Scientist: The target is a protein-tyrosine-phosphatase from Gammaproteobacteria: MQIQSVLCVCTGNICRSPLAEGLIQRDAPTMKVASAGIGAVVGGKMPVPAAAIAEREGLALDAHRGQQVTRPMLQSFELVLVMEAAQKDWLCTQFPESRGRIFLASHWTGGEDIIDPYRLSDDIFESAYAEIDKGVAQWLARLQPAGTGKHGTG

The starting binder is a nanobody, numbered sequentially along its chain: QVQLVESGGGLVQAGGSLRLSCTASGRTSSIFTMAWFRQAPGKEREFLATVMWSLGLTYYMDSVKGRFTISRDKGKNTVYLQMDSLKPEDTAVYYCTALLVGDLDKEYWGQGTQVTVSS

Colleague: All structures and outcomes here are computed predictions, with no binding measurements behind them.

Scientist: In terms of binding, is the Y59W variant an improvement or a regression over the starting design?

Colleague: A predicted regression. Tyr59, in the binder's CDR2, rests against the target's Lys88 and Arg99. With tryptophan there, the nanobody has no reliable modelled placement. The larger ring may not fit against those long side chains as tyrosine does.

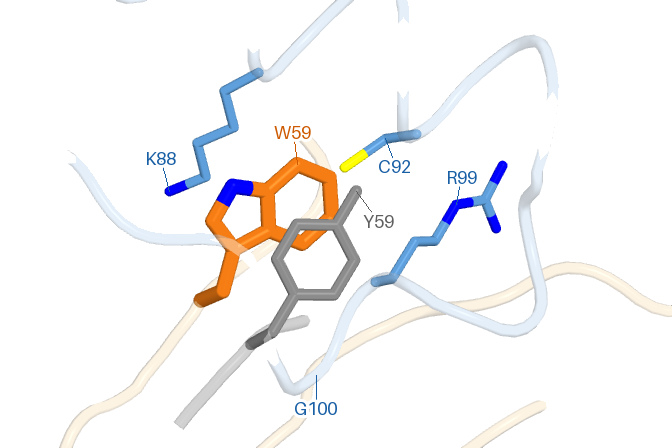
Y59W near target Lys88, Cys92, Arg99 and Gly100, with the old side chain gray, the new one orange and target residues blue. Dashes in these pictures mark polar contacts in a single prediction; the text follows the consensus of the predictions, so the two can differ.

Scientist: Where does the F32M variant land relative to the starting design?

Colleague: Far above it in the predictions, so it becomes the current lead. In CDR1, Met32 meets the same target residues as Phe32: Ile3, Glu78 and Arg101. A slender, flexible side chain probably settles among them better than a rigid ring. Elsewhere, binder Leu104 gains contact with target Gln75, while the backbone of binder Gly102 loses its hydrogen bond to target Glu78.

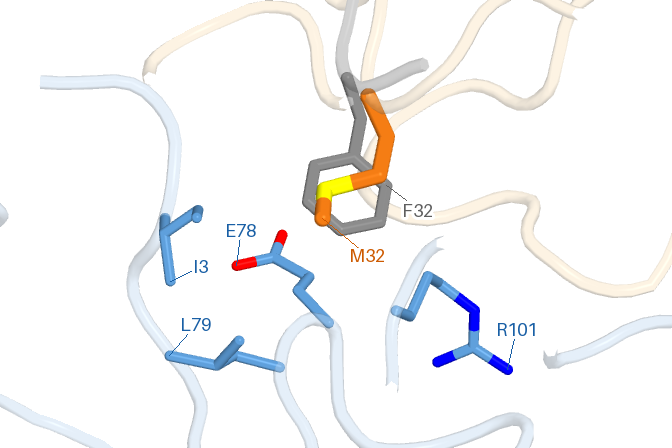
F32M beside target Ile3, Glu78, Leu79 and Arg101.

Scientist: Tell me what S29N together with D105S does to affinity for the target.

Colleague: The pair raises predicted affinity, and both mutations are carried forward. In CDR1, Ser29 has no consistent contact in the F32M design, and Asn29 only grazes target Met1. In CDR3, Asp105 lies against target Gln75, which Ser105 hardly reaches. These contacts don't explain the gain, and neither mutation can be credited alone.

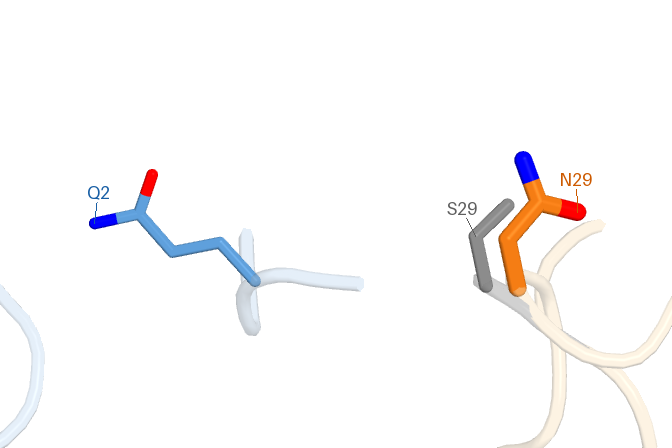
S29N near target Gln2.

Scientist: Does the reversal M32F sacrifice binding strength?

Colleague: Yes, predicted strength drops, so Met32 stays. The ring again touches target Ile3, Glu78 and Arg101. Binder Gly102 recovers its hydrogen bond and binder Met61 meets target Arg99, but binder Met52 loses target Ile3. This supports the idea that fit at position 32 matters more than that hydrogen bond.

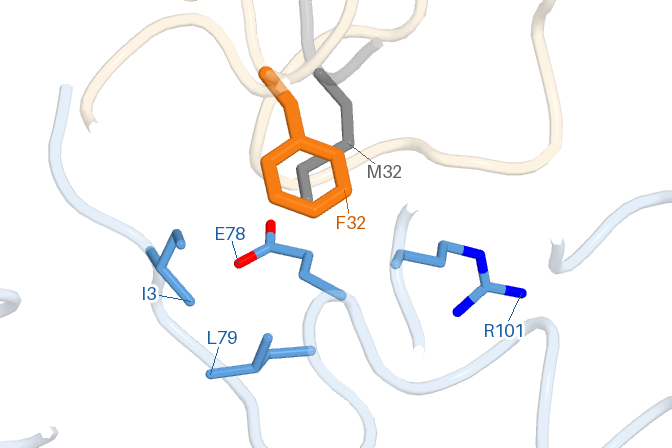
M32F beside target Ile3, Glu78, Leu79 and Arg101.

Scientist: For binding, is L57F an improvement or a regression over the current lead?

Colleague: A large predicted regression. Leu57, in CDR2, nestles against a cluster of target rings: Phe103, His107, Trp108 and Trp139. With phenylalanine, no dependable arrangement of the complex emerges. An aromatic patch might seem to invite another ring, but this one likely suits the smaller, branched shape of leucine.

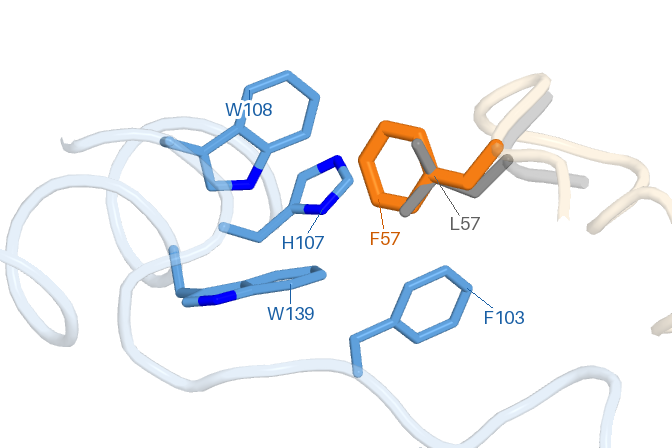
L57F with target Phe103, His107, Trp108 and Trp139.

Scientist: Where does L57P land relative to the current lead?

Colleague: Far below it, as modelled. Proline keeps target Phe103, His107 and Trp108 but misses Trp139. Binder Met52 trades target Ile3 for Leu79, binder Leu55 meets target Arg142, and the binder's Gly102 hydrogen bond returns. Shorter reach is a plausible cause, and proline may also constrain the loop.

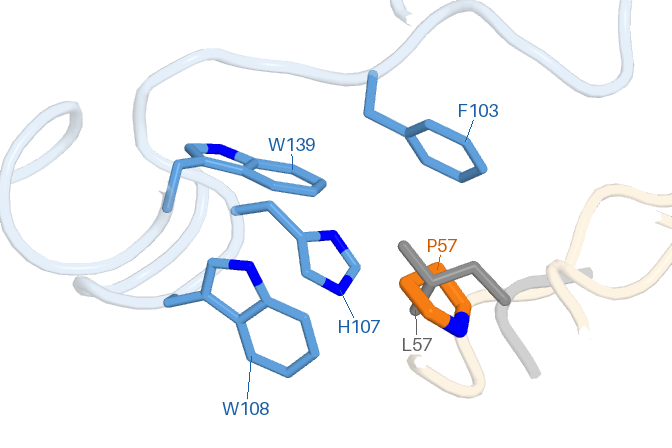
L57P with target Phe103, His107, Trp108 and Trp139.

Scientist: What does L57T do to affinity?

Colleague: It lowers predicted affinity sharply. Threonine also misses target Trp139 while keeping the other rings. Binder Leu55 and Gly102 make the same gains as with proline, but binder Met52 and Tyr59 lose target Ile3 and Cys92, respectively. Since threonine lacks proline's backbone restriction, too little nonpolar reach is the likelier shared problem.

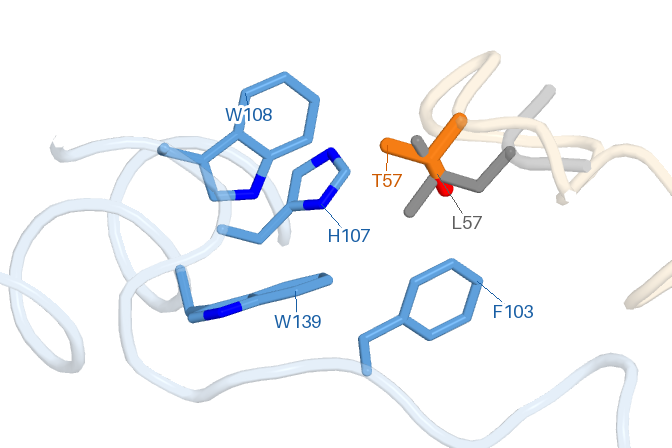
L57T with target Phe103, His107, Trp108 and Trp139.

Scientist: Does combining N29F with M32F sacrifice binding strength?

Colleague: Yes, a great deal of predicted strength is lost. Binder Phe29 finds no lasting partner, where Asn29 brushes target Met1, and binder Phe32 keeps target Ile3, Glu78 and Arg101. The drop exceeds that of M32F alone, suggesting that N29F adds a cost in this pairing, though the contacts don't show why.

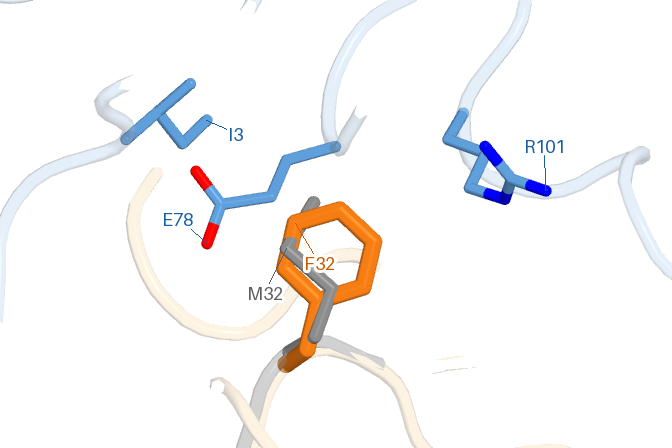
M32F beside target Ile3, Glu78 and Arg101.

Scientist: Is the variant with M52N and L57F an improvement or a regression in binding?

Colleague: A large computed regression. In the current lead, Met52 of CDR2 lies against target Ile3 and Phe103, sharing the latter with binder Leu57. The variant cannot be placed with confidence. Polar asparagine may suit that greasy surface poorly, but L57F is already very damaging alone, so the effect of M52N is unresolved.

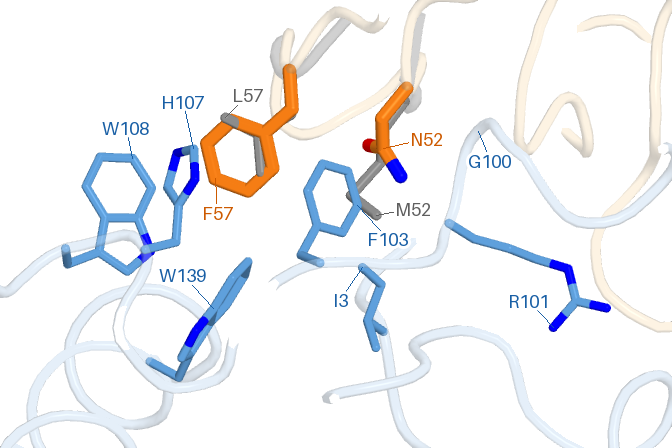
M52N and L57F with target residues including Ile3, Phe103, His107, Trp108 and Trp139.

Scientist: Where does V101T land against the current lead?

Colleague: Above it in the predictions, and this variant takes over as the current lead. Val101, in CDR3, contacts target Glu78; threonine keeps that contact and adds target Met1. It is about the size of valine, and its hydroxyl may be more comfortable beside an acidic side chain, although no new hydrogen bond is modelled.

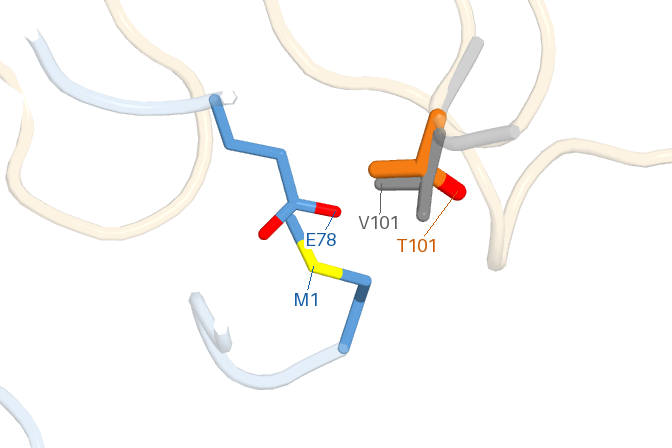
V101T beside target Met1 and Glu78.

Scientist: Tell me what N29S plus L57G does to affinity.

Colleague: It greatly lowers expected affinity. The binder gives up Asn29, which just skims target Met1, and Leu57, which sits against the target's aromatic cluster, and its placement becomes uncertain. Given the other mutations at 57, removing that side chain is the likelier cause, but this variant doesn't separate the two.

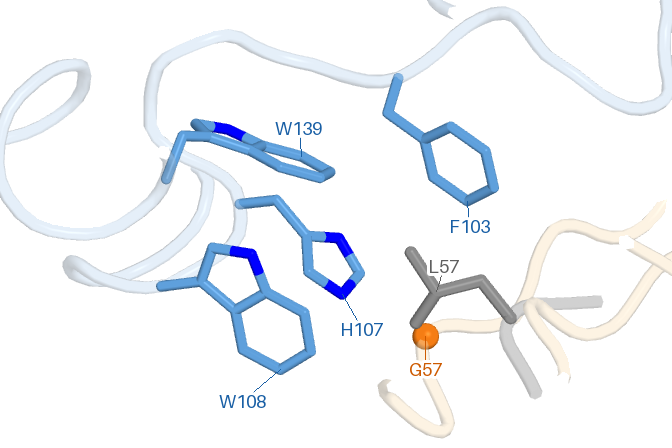
L57G with target Phe103, His107, Trp108 and Trp139.

Scientist: Does L104H sacrifice binding strength?

Colleague: Yes, predicted strength falls steeply. Leu104, in CDR3, leans on target Gln75, Glu78 and Arg101. Histidine instead lies along target Gln75, Ser76 and Phe77, forming a hydrogen bond to the Gln75 backbone. Binder Met32 also loses target Ile3, and binder Thr33 loses target Gly100. The new bond apparently cannot repay the loss of leucine's packing and the disturbance to CDR1.

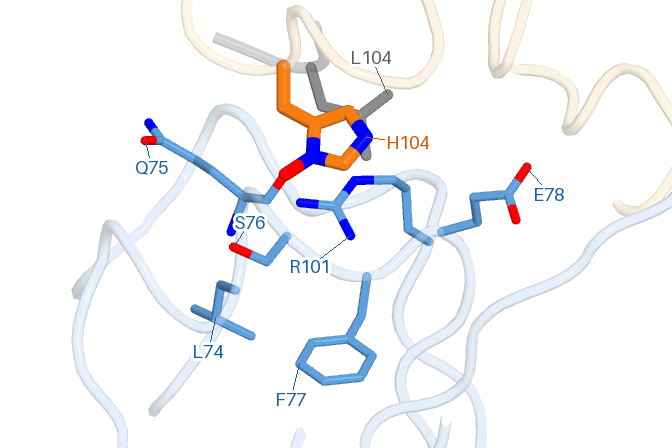
L104H with target residues including Gln75, Ser76, Phe77, Glu78 and Arg101.

Scientist: In binding terms, is L57S an improvement or a regression?

Colleague: A large regression, by prediction. Serine replaces the leucine that spans target Phe103, His107, Trp108 and Trp139, and no trustworthy binding geometry results. It is probably too small and too polar to cover those rings.

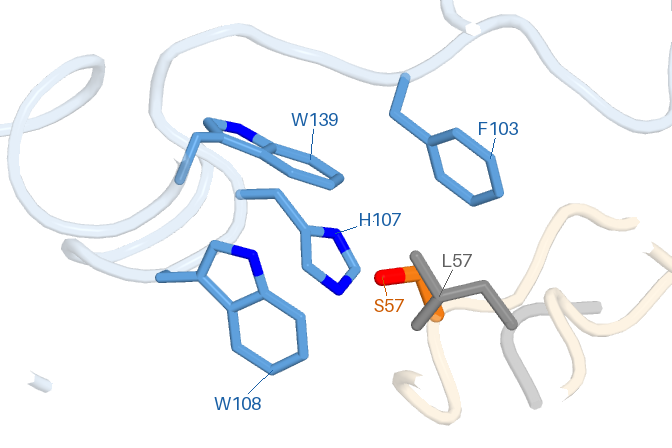
L57S with target Phe103, His107, Trp108 and Trp139.

Scientist: Where does the variant with N29L and L99R land?

Colleague: About on par in the predictions, so the current lead stands. Binder Leu29 loses asparagine's faint touch on target Met1. In CDR3, Leu99 only skims target Glu97 and Arg101, whereas Arg99 settles against Glu97. Those opposite charges bring the variant no net gain, perhaps because they meet at the edge of the interface, where water competes.

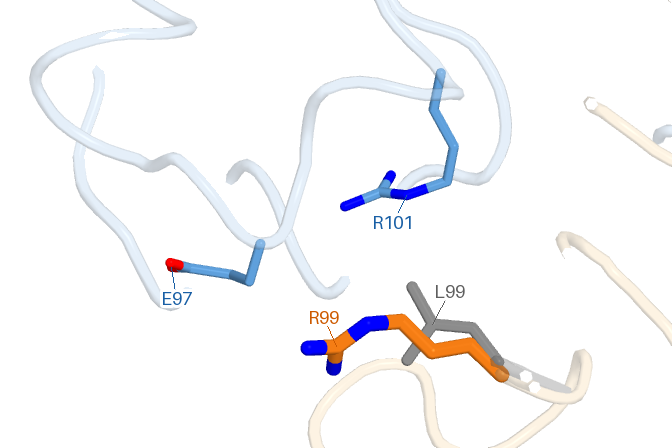
L99R near target Glu97 and Arg101.

Scientist: What do T33V and L99H together do to affinity?

Colleague: They leave predicted affinity about unchanged, and neither is kept. In CDR1, Val33 contacts target Gly100 and Arg101 just as Thr33 does, suggesting that shape matters more there than the hydroxyl. Binder His99 retains only a light touch on target Glu97, without leucine's brush with Arg101.

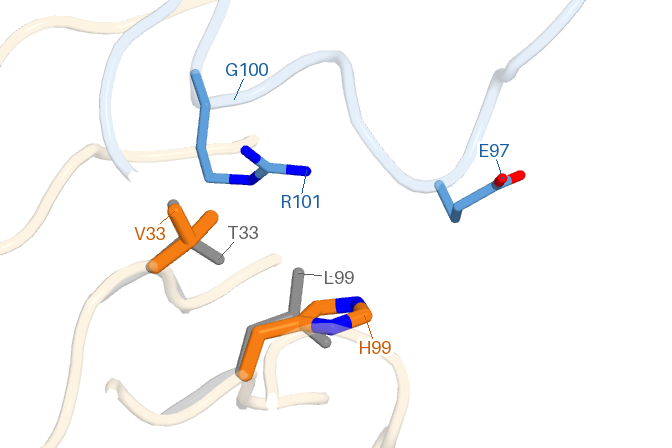
T33V and L99H near target Glu97, Gly100 and Arg101.

Scientist: Which design comes out best overall?

Colleague: The one carrying S29N, F32M, V101T and D105S. It is predicted to bind far better than the start, with a confidently modelled interface. Its sequence is: QVQLVESGGGLVQAGGSLRLSCTASGRTNSIMTMAWFRQAPGKEREFLATVMWSLGLTYYMDSVKGRFTISRDKGKNTVYLQMDSLKPEDTAVYYCTALLTGDLSKEYWGQGTQVTVSS

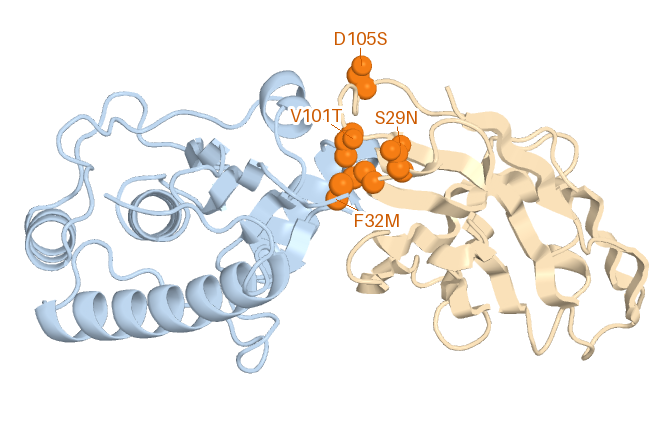
The whole final complex, with the target pale blue, the binder pale orange and side chains that differ from the start as orange spheres.

Scientist: So what does this target want from a binder?

Colleague: The predictions favor well-fitted, largely nonpolar packing. The clearest case is binder Leu57 against target Phe103, His107, Trp108 and Trp139, where every replacement tried, whether bulkier, shorter or more polar, fares far worse. Around target Glu78 and Arg101, they favor flexible methionine at binder position 32 and leucine at 104, with a small, polar threonine at 101 beside target Met1 and Glu78.

They also favor tyrosine over tryptophan at binder position 59, against target Lys88, Cys92 and Arg99. The binder's Thr33, Phe47, Thr50, Met52 and Leu55 complete the interface, though none is varied alone. A small branched residue seems sufficient at 33, and position 99 appears tolerant, judging from paired mutations.

The predictions argue against phenylalanine at binder positions 32 and 57, and against trading snug packing for a hydrogen bond, since several variants gain such a bond and still fall behind.